Researcher: The target is the homing endonuclease LAGLIDADG domain-containing protein from Leptosphaeria maculans.

Target sequence: MDAEGCFFVKSLYNKNNELRFVLGCQITQHSRDSLVMHKICSFFNCGRVEVSRMIYDNYVVTKLPDINKIIIPFFTKYPIRGSKRKEFECWVDVAKLMSSKAHLTKEGSEKILQTKLQMNTFRKEDGNN

Starting minibinder: MDDDKMLAKIGLAAIFGANPEYAFPGMSKEEYKRRVERLLREYEKKGKTSIVSMLRRALKELD

This is the structural model for those sequences.
């Protein structure tokens, strides 16, 4: 099955040059193979399927309440193995920072950026170049 | 557990690298295998090669 799952932290600047973060998880899959993705969306009862004009579809969860109440508890109960587990743990740390609004401070924003860089290192350890 | 829920859990395990047998507490290994084999036959008939590959991997991981 050619599917890619990731936990991500996006950083971006708004019109006022203020640093903002989007926390999410995503499954990318070839559109002809997306039945499992739709079953996952129904199972979690959250997130959305984004149909690309290209040949890939994405299942995306970016709402912090859904991440905290659905995604994190699922993978805590059913642990991920290997370096992707380390990515998940970093991602959980960012979720905690954002839930406490620490991401609105300089210190919290720097911590989130450091954690994001650390997550990229674990992706390379999992054999993805 | 219905077939859709089971397929979703198997998919999540495959995509994120979790062990699928942890997703089915209270189900014997034999019952899990039987259900996966039934789903495998169903999706082979439908020509869903990506799902078939996922289900075969799930069976292999029981060994």
């Amino acid at each position: 099955m050619d599917a890619e799952g990731c936990f991500f932290v996006k950083s971006l600047y708004n019109k006022n040059n203020e640093l903002r973060f989007v926390l999410g998880c995503q499954i990318t899959q070839h559109s002809r193979d997306s039945l499992v993705m739709h079953k996952i969306c129904s199972f979690f009862n959250c997130g959305r399927v984004e149909v690309s004009r290209m040949i890939y579809d994405n299942y995306v969860v970016t709402k912090l309440p859904d991440i905290n109440k659905i995604i994190i508890p699922f993978f805590t109960k059913y642990p991920i193995r290997g370096s992707k587990r380390k990515e998940f743990e970093c991602w959980v740390d960012v979720a905690k920072l954002m839930s406490s609004k620490a991401h609105l401070t300089k210190e919290g924003s720097e911590k989130i950026l450091q954690t994001k860089l650390q997550m990229n290192t674990f992706r390379k350890e999992d054999g993805n170049n | 557990m219905d077939d859709d829920k089971m397929l979703a859990k198997i998919g999540l395990a495959a995509i994120f690298g979790a062990n699928p047998e942890y997703a089915f507490p209270g189900m014997s290994k034999e019952e899990y295998k039987r259900r996966v084999e039934r789903l495998l036959r169903e999706y082979e008939k439908k020509g869903k090669t990506s799902i078939v590959s996922m289900l075969r991997r799930a069976l292999k991981e029981l060994d």

Modeller: Every structure and outcome here is a prediction, and none rests on measured binding.

Researcher: What happens when the binder takes F16E, N19Q, P25I and E61D?

Modeller: That variant is expected to be a much weaker binder than the start, and has no reliable placement on the target. Binder F16, in the first helix, sits in a largely nonpolar pocket formed by target G5, C6, F7, I27, F75, I80 and K84. Burying a charge there is probably costly. Binder E61 also had a salt bridge to target R81, while loop residues N19 and P25 made only faint contact.

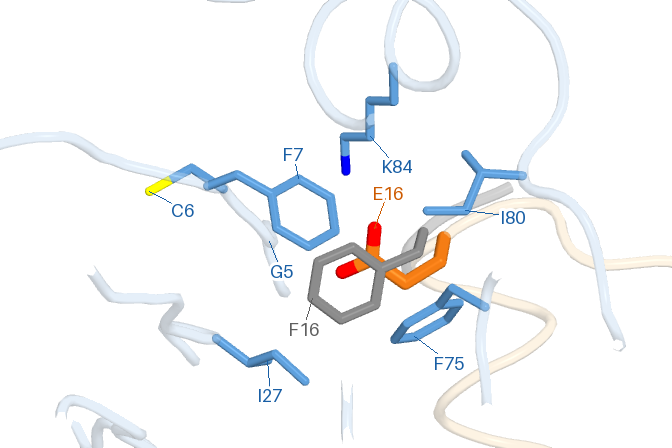
F16E, with the old side chain gray, the new one orange and target residues, including F7, I27 and F75, blue. Dashes in these pictures mark polar contacts in a single prediction; the text goes by what most predictions agree on, which may be fewer bonds.

Researcher: And K5W, G11V and F16M on the starting design?

Modeller: They are predicted to weaken binding greatly. M16 still reaches target G5, F7, I27 and F75, but loses C6, I80 and K84. Binder W5 touches target S42 as well as F43, V11 meets target V36, and new backbone hydrogen bonds appear nearby. I infer that these gains cannot make up for losing the broad, rigid ring.

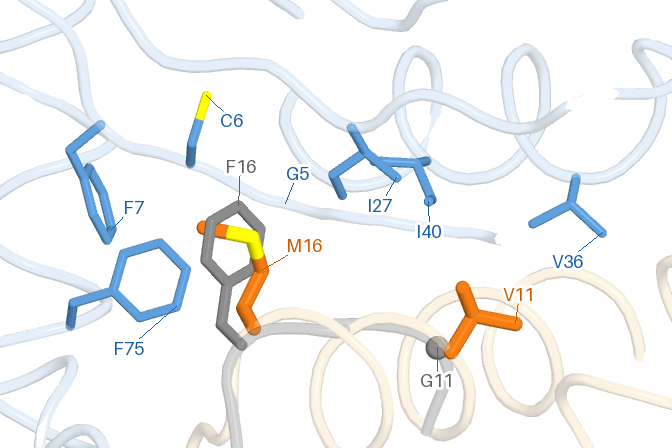
F16M and G11V near target F7, I27, V36 and F75.

Researcher: What about K9P, N19P and M54I?

Modeller: The set is predicted to be harmless but no improvement, so the start stays. P9 still touches target F43, and P19 remains peripheral. In the third helix, I54 keeps target V36 but loses M1. Binder R57 gains a hydrogen bond to the backbone of target A3, while binder K5 and A23 lose their contacts, so the changes may offset each other.

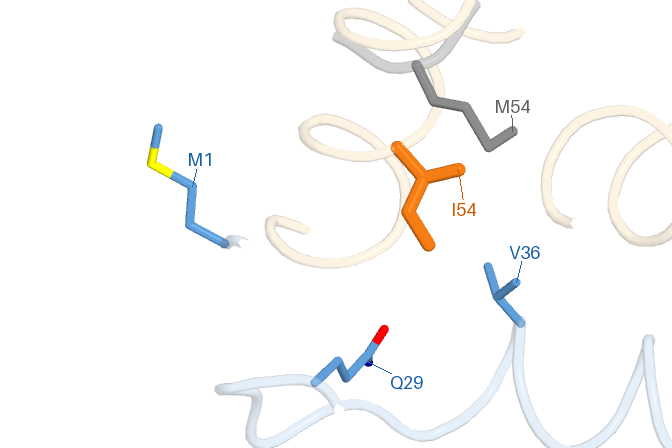
M54I beside target M1, Q29 and V36.

Researcher: Suppose the start gets K9Y, L12K, N19Q and S50V.

Modeller: It is far less likely to bind, by the model, and no dependable complex emerges. Binder L12 nestles among target I40, F43, F44 and F74, which offer nothing to compensate a lysine's charge. That is my main suspect, though the mutations also alter binder K9 against target F43 and binder S50 against target D33.

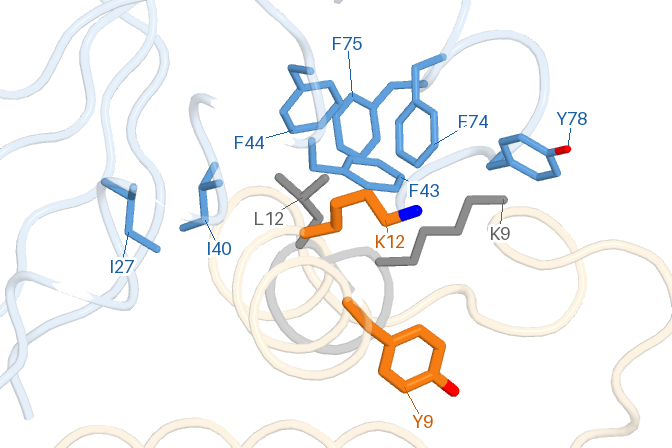
L12K and K9Y by target I40, F43, F44 and F74.

Researcher: How do A8W, F16H and Y43L fare?

Modeller: They come out far behind the start in the prediction, with the binder's position uncertain. Binder A8 lies against target K39, I40 and F43, where tryptophan may not fit. Histidine keeps a ring at 16, but a smaller, more polar one, probably ill suited to the pocket. Binder Y43 only grazed target L35.

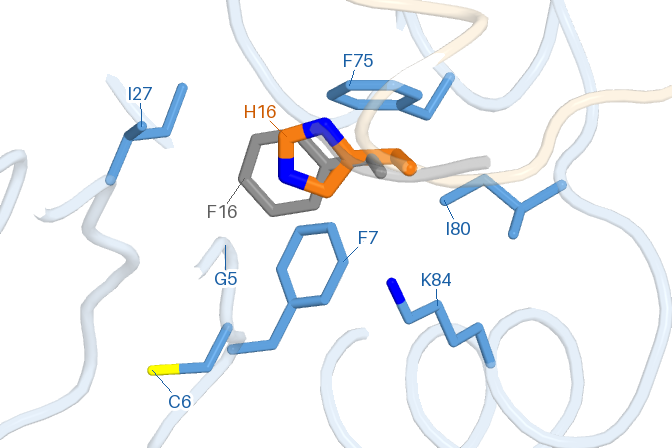
F16H among target F7, I27, F75 and I80.

Researcher: What does the pair K9D and F16I do?

Modeller: It is predicted to be very harmful, and the model cannot settle on a binding mode. Isoleucine is nonpolar, but short and branched, so it probably cannot fill the space F16 occupied. Aspartate at 9 also shortens the side chain that lay against target F43, and either mutation could contribute.

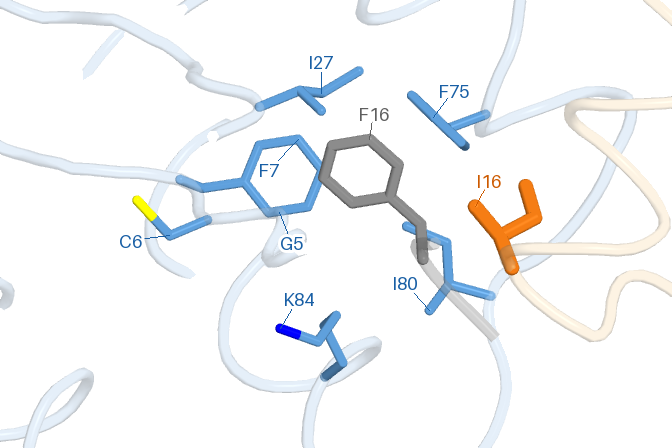
F16I near target F7, I27 and F75, with the variant laid onto the earlier design's pose.

Researcher: And L12I with F16V?

Modeller: This too is expected to be a much weaker binder than the start. I12 keeps target I40, F43 and F44, trading F74 for F75. V16 reaches only target I27 and F75, leaving the rest of its pocket untouched. Binder A18 picks up target I80, but the underfilled pocket plausibly matters more.

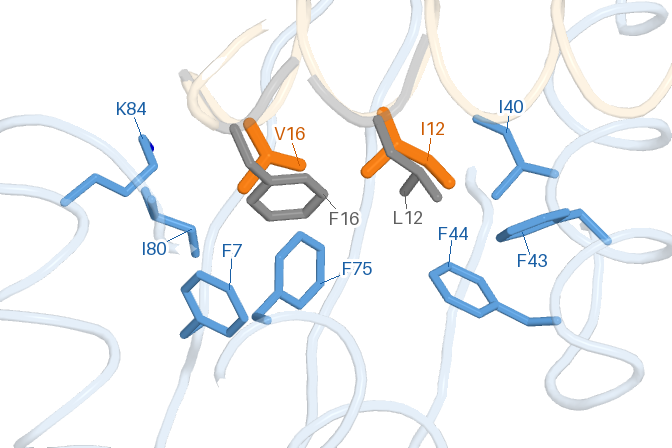
F16V and L12I with target F7, I40, F43, F44 and F75.

Researcher: What comes of A8V, F16E, A23S and S50T?

Modeller: Binding is predicted to weaken sharply, with no trustworthy structure for the complex. Glutamate again replaces the ring in a nonpolar pocket, the likeliest cause. Valine also adds bulk beside target I40 and F43, serine makes the contact with target Y78 more polar, and threonine adds a methyl near target D33.

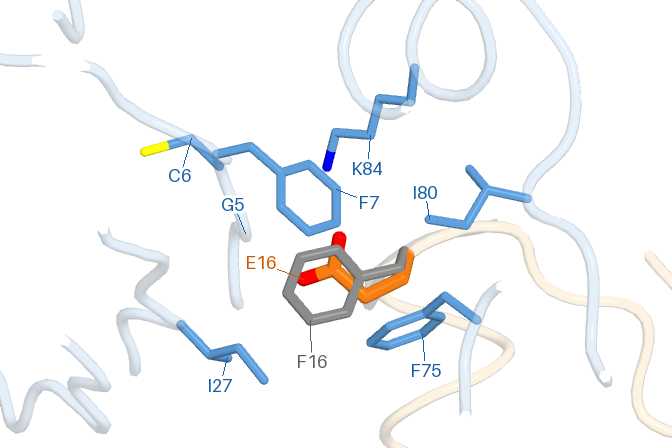
F16E amid target F7, I27, F75 and K84.

Researcher: How about K5I, K9L and G11D?

Modeller: The variant comes out far behind the start in the prediction. I5 and L9 both touch target F43, and L9 adds F74. D11 hydrogen-bonds to target Q29, but also presses a charge against nonpolar V36 and I40. Binder G17 loses its backbone hydrogen bond to target R81, and binder I51 and M54 lose target L35 and V36, respectively. The aspartate may be nudging the binder out of position.

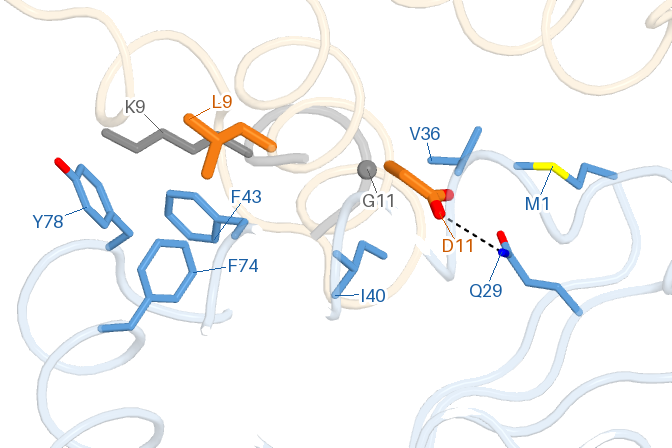
G11D and K9L near target Q29, V36, I40, F43 and F74.

Researcher: What do A18V, A23M, K48E and K60R give?

Modeller: They are predicted to strengthen binding, making this the best design so far. In the loop after the first helix, A18 offered a backbone hydrogen bond to target R81, whereas V18 lies against target F75, Y78, P79 and I80. M23 keeps target Y78 and extends to F74. Covering more of this nonpolar surface probably helps, though neither mutation is isolated. E48 touches target L35 but sits near the like charge of D33, and R60 has no lasting contact.

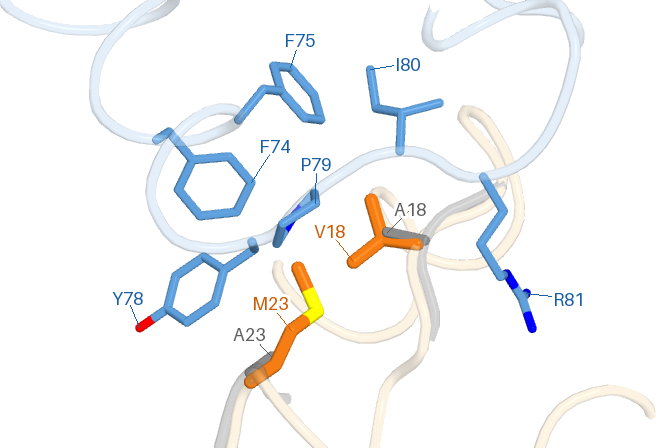
A18V and A23M against target F74, F75, Y78, P79 and I80.

Researcher: On that design, what about I10T, Y22V and T49P?

Modeller: The result is more likely to bind, by the model, and all these mutations carry forward. Binder Y22 only brushed target Y78, while the smaller V22 rests against it. T10 stays clear of the target, and P49 skims target D33, perhaps steadying the start of the third helix. Binder S50 switches its hydrogen bond from target Q29 to D33, and binder R57 gains one to the backbone of target A3. The benefit may be partly indirect.

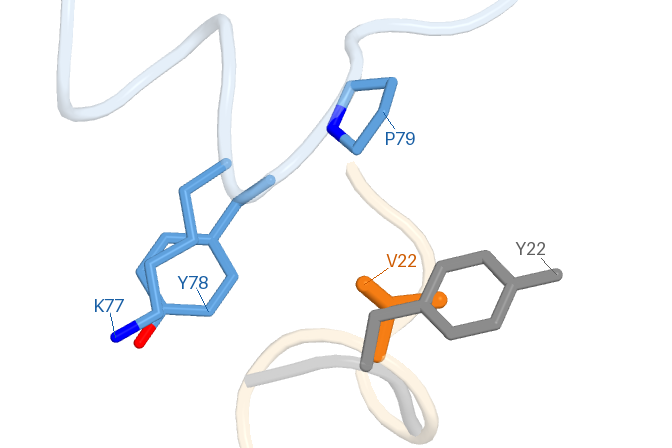
Y22V beside target K77, Y78 and P79.

Researcher: What if A8Q and V18R are added?

Modeller: They are predicted to be very harmful relative to the best design so far, leaving no convincing bound arrangement. Arginine puts a long, charged side chain where V18 fitted against target F75, Y78, P79 and I80. Glutamine brings bulk and polarity to the close approach between binder A8 and target F43. Either could be responsible.

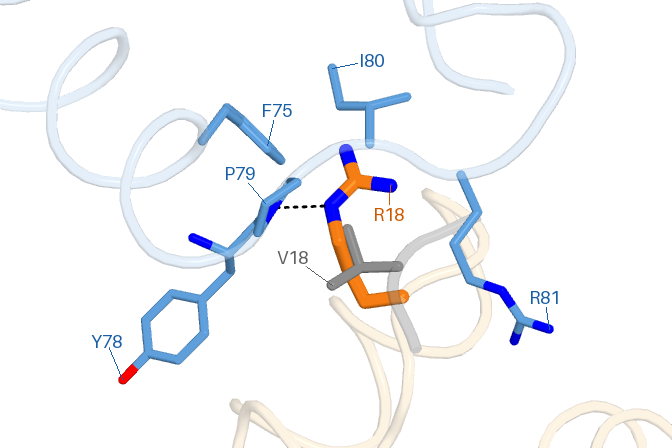
V18R by target F75, Y78, P79, I80 and R81.

Researcher: And adding A14V and I51A instead?

Modeller: That is expected to be a stronger binder, and becomes the best design so far. The mutated residues' contacts do not explain it: position 14 has no steady target contact either way, and A51 largely gives up the hold I51 had on target L35 and V36. Binder Y43 now lies against target L35 and binder P49 against target D33, so the helices may settle a little differently.

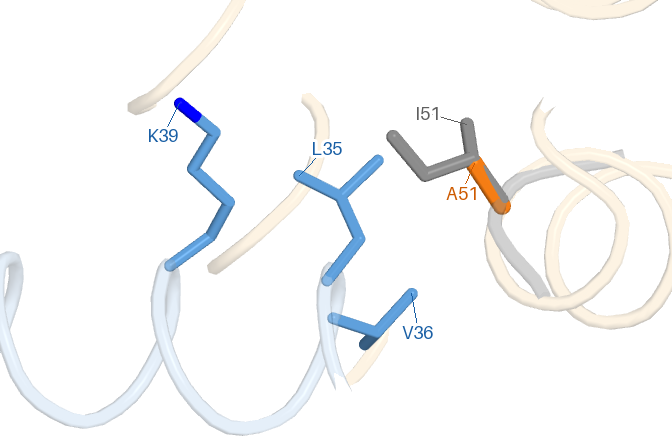
I51A next to target L35, V36 and K39.

Researcher: From there, how do A8I, L12Q, P20D and V22A do?

Modeller: They come out far behind in the prediction, with no credible docking. Glutamine at 12 puts a polar group among target I40, F43, F44 and F74, probably a problem much like lysine there. Isoleucine may crowd position 8, and alanine at 22 offers target Y78 less surface. Binder P20 was only at the fringe of target R81.

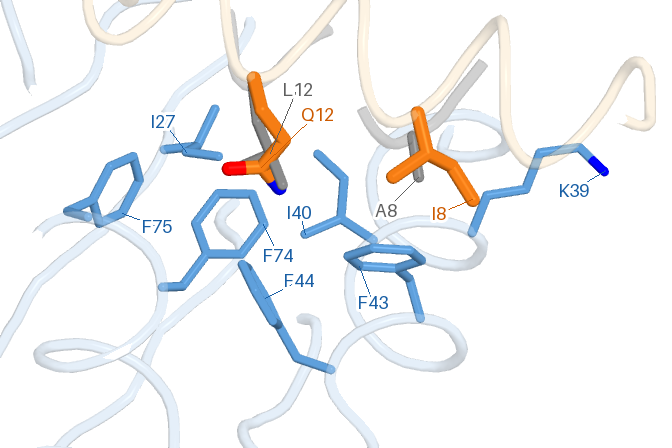
L12Q and A8I among target I40, F43, F44 and F74.

Researcher: What is the effect of G17Q and N19K?

Modeller: They are predicted to be harmless, without a clear gain, and are not kept. Q17 preserves the backbone hydrogen bond to target R81 and adds contact with target K84, while K19 lies along target R81. That bond uses main-chain atoms, which may be why it survives the new side chain.

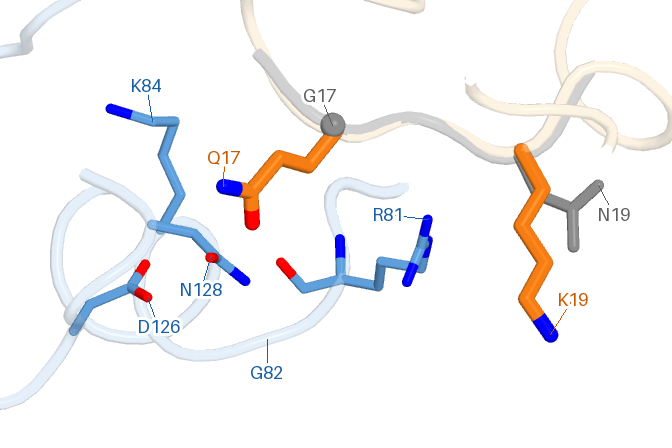
G17Q and N19K near target R81, G82 and K84.

Researcher: And K9R, E48Q and R60Y?

Modeller: They come out level in the prediction, so the best design so far stands. R9 keeps target F43 and adds a hydrogen bond to target Y78. Q48 retains target L35 without the like charge near D33, and Y60 makes no lasting contact. These look like sensible changes, but such polar interactions at the rim may be worth little in competition with water.

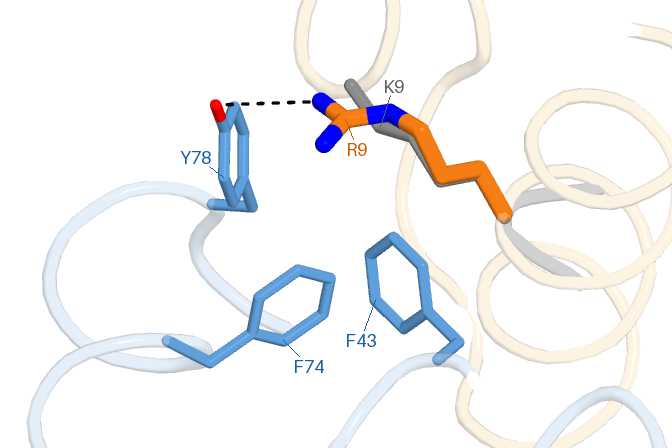
K9R with target F43, F74 and Y78.

Researcher: What about K5I, F16L, V22I and R57E?

Modeller: The variant is far less likely to bind, by the model, and its placement is unresolved. Leucine lacks the flat ring that, in the best design so far, spans target G5, F7, C25, I27, F75, I80 and K84. R57E removes the side chain that hydrogen-bonded to target A3 and brings a negative charge near target D2. Both seem more disruptive than isoleucines beside target F43 and Y78.

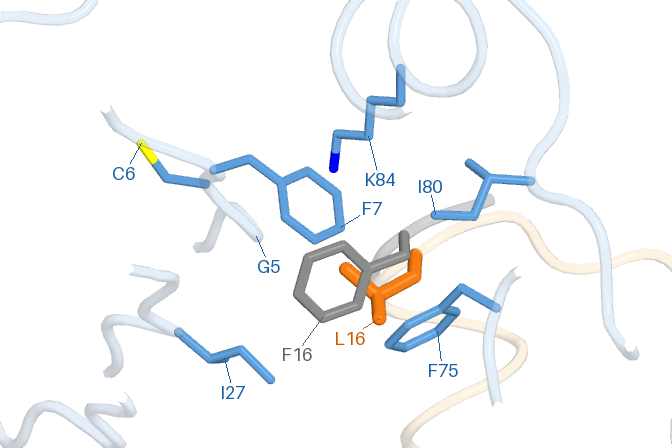
F16L surrounded by target F7, I27, F75 and I80.

Researcher: How does F16L fare with V18E, E48R and R57N?

Modeller: The combination is predicted to weaken binding severely. L16 retains only target F75 and K84, E18 only target I80, and N57 merely grazes target M1. Binder G17 also loses its backbone bond to target R81. R48 forms a salt bridge with target D33, but that apparently cannot offset the lost nonpolar contact.

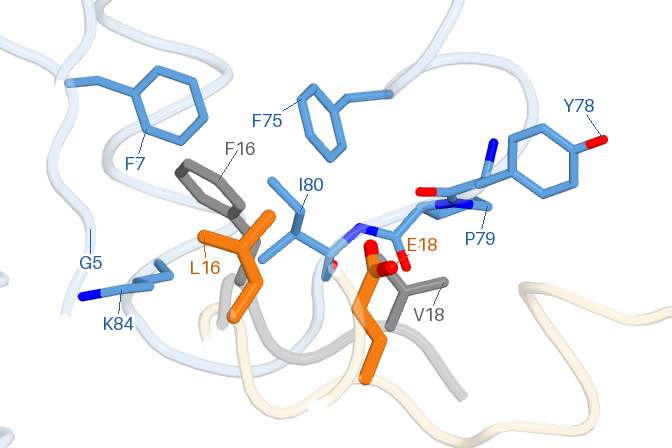
F16L and V18E near target F7, F75, Y78, I80 and K84.

Researcher: Which design is best overall?

Modeller: The one carrying I10T, A14V, A18V, Y22V, A23M, K48E, T49P, I51A and K60R. It is expected to be a much stronger binder than the start, and its modelled interface is confident.

Final sequence: MDDDKMLAKTGLAVIFGVNPEVMFPGMSKEEYKRRVERLLREYEKKGEPSAVSMLRRALRELD

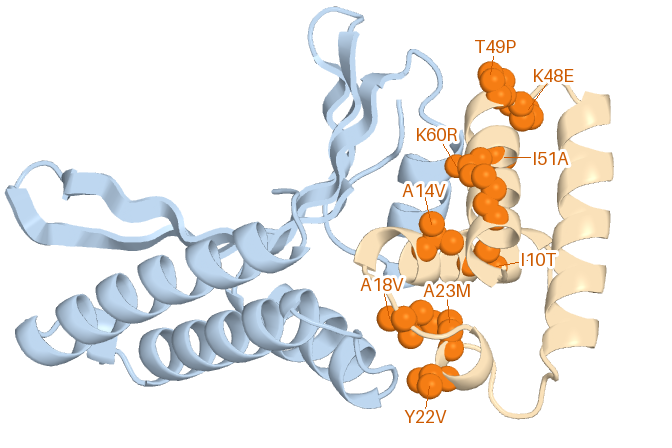
The whole final complex, with the target pale blue, the binder pale orange and side chains that differ from the start as orange spheres.

Researcher: So what does this target want from a binder?

Modeller: The predictions favor a first helix with phenylalanine at 16, filling the pocket around target F7, I27, F75 and I80, and leucine at 12 against target I40, F43, F44 and F74. Alanine suits the close fit at 8. Every variant replacing F16, L12 or A8 falls far behind in the prediction, though always with other mutations present.

In the following loop, they favor a backbone hydrogen bond from 17 to target R81, and nonpolar V18, V22 and M23 covering the surface around target Y78. In the third helix, S50 and R57 supply hydrogen bonds to target D33 and A3, and alanine suffices at 51. Positions 9, 19 and 48 appear more tolerant.

They argue against smaller side chains at 16, charged or polar ones at 12, 16 and 18, and probably extra bulk at 8 or 11. Added hydrogen bonds or salt bridges at the rim are not predicted to replace a well-filled nonpolar center.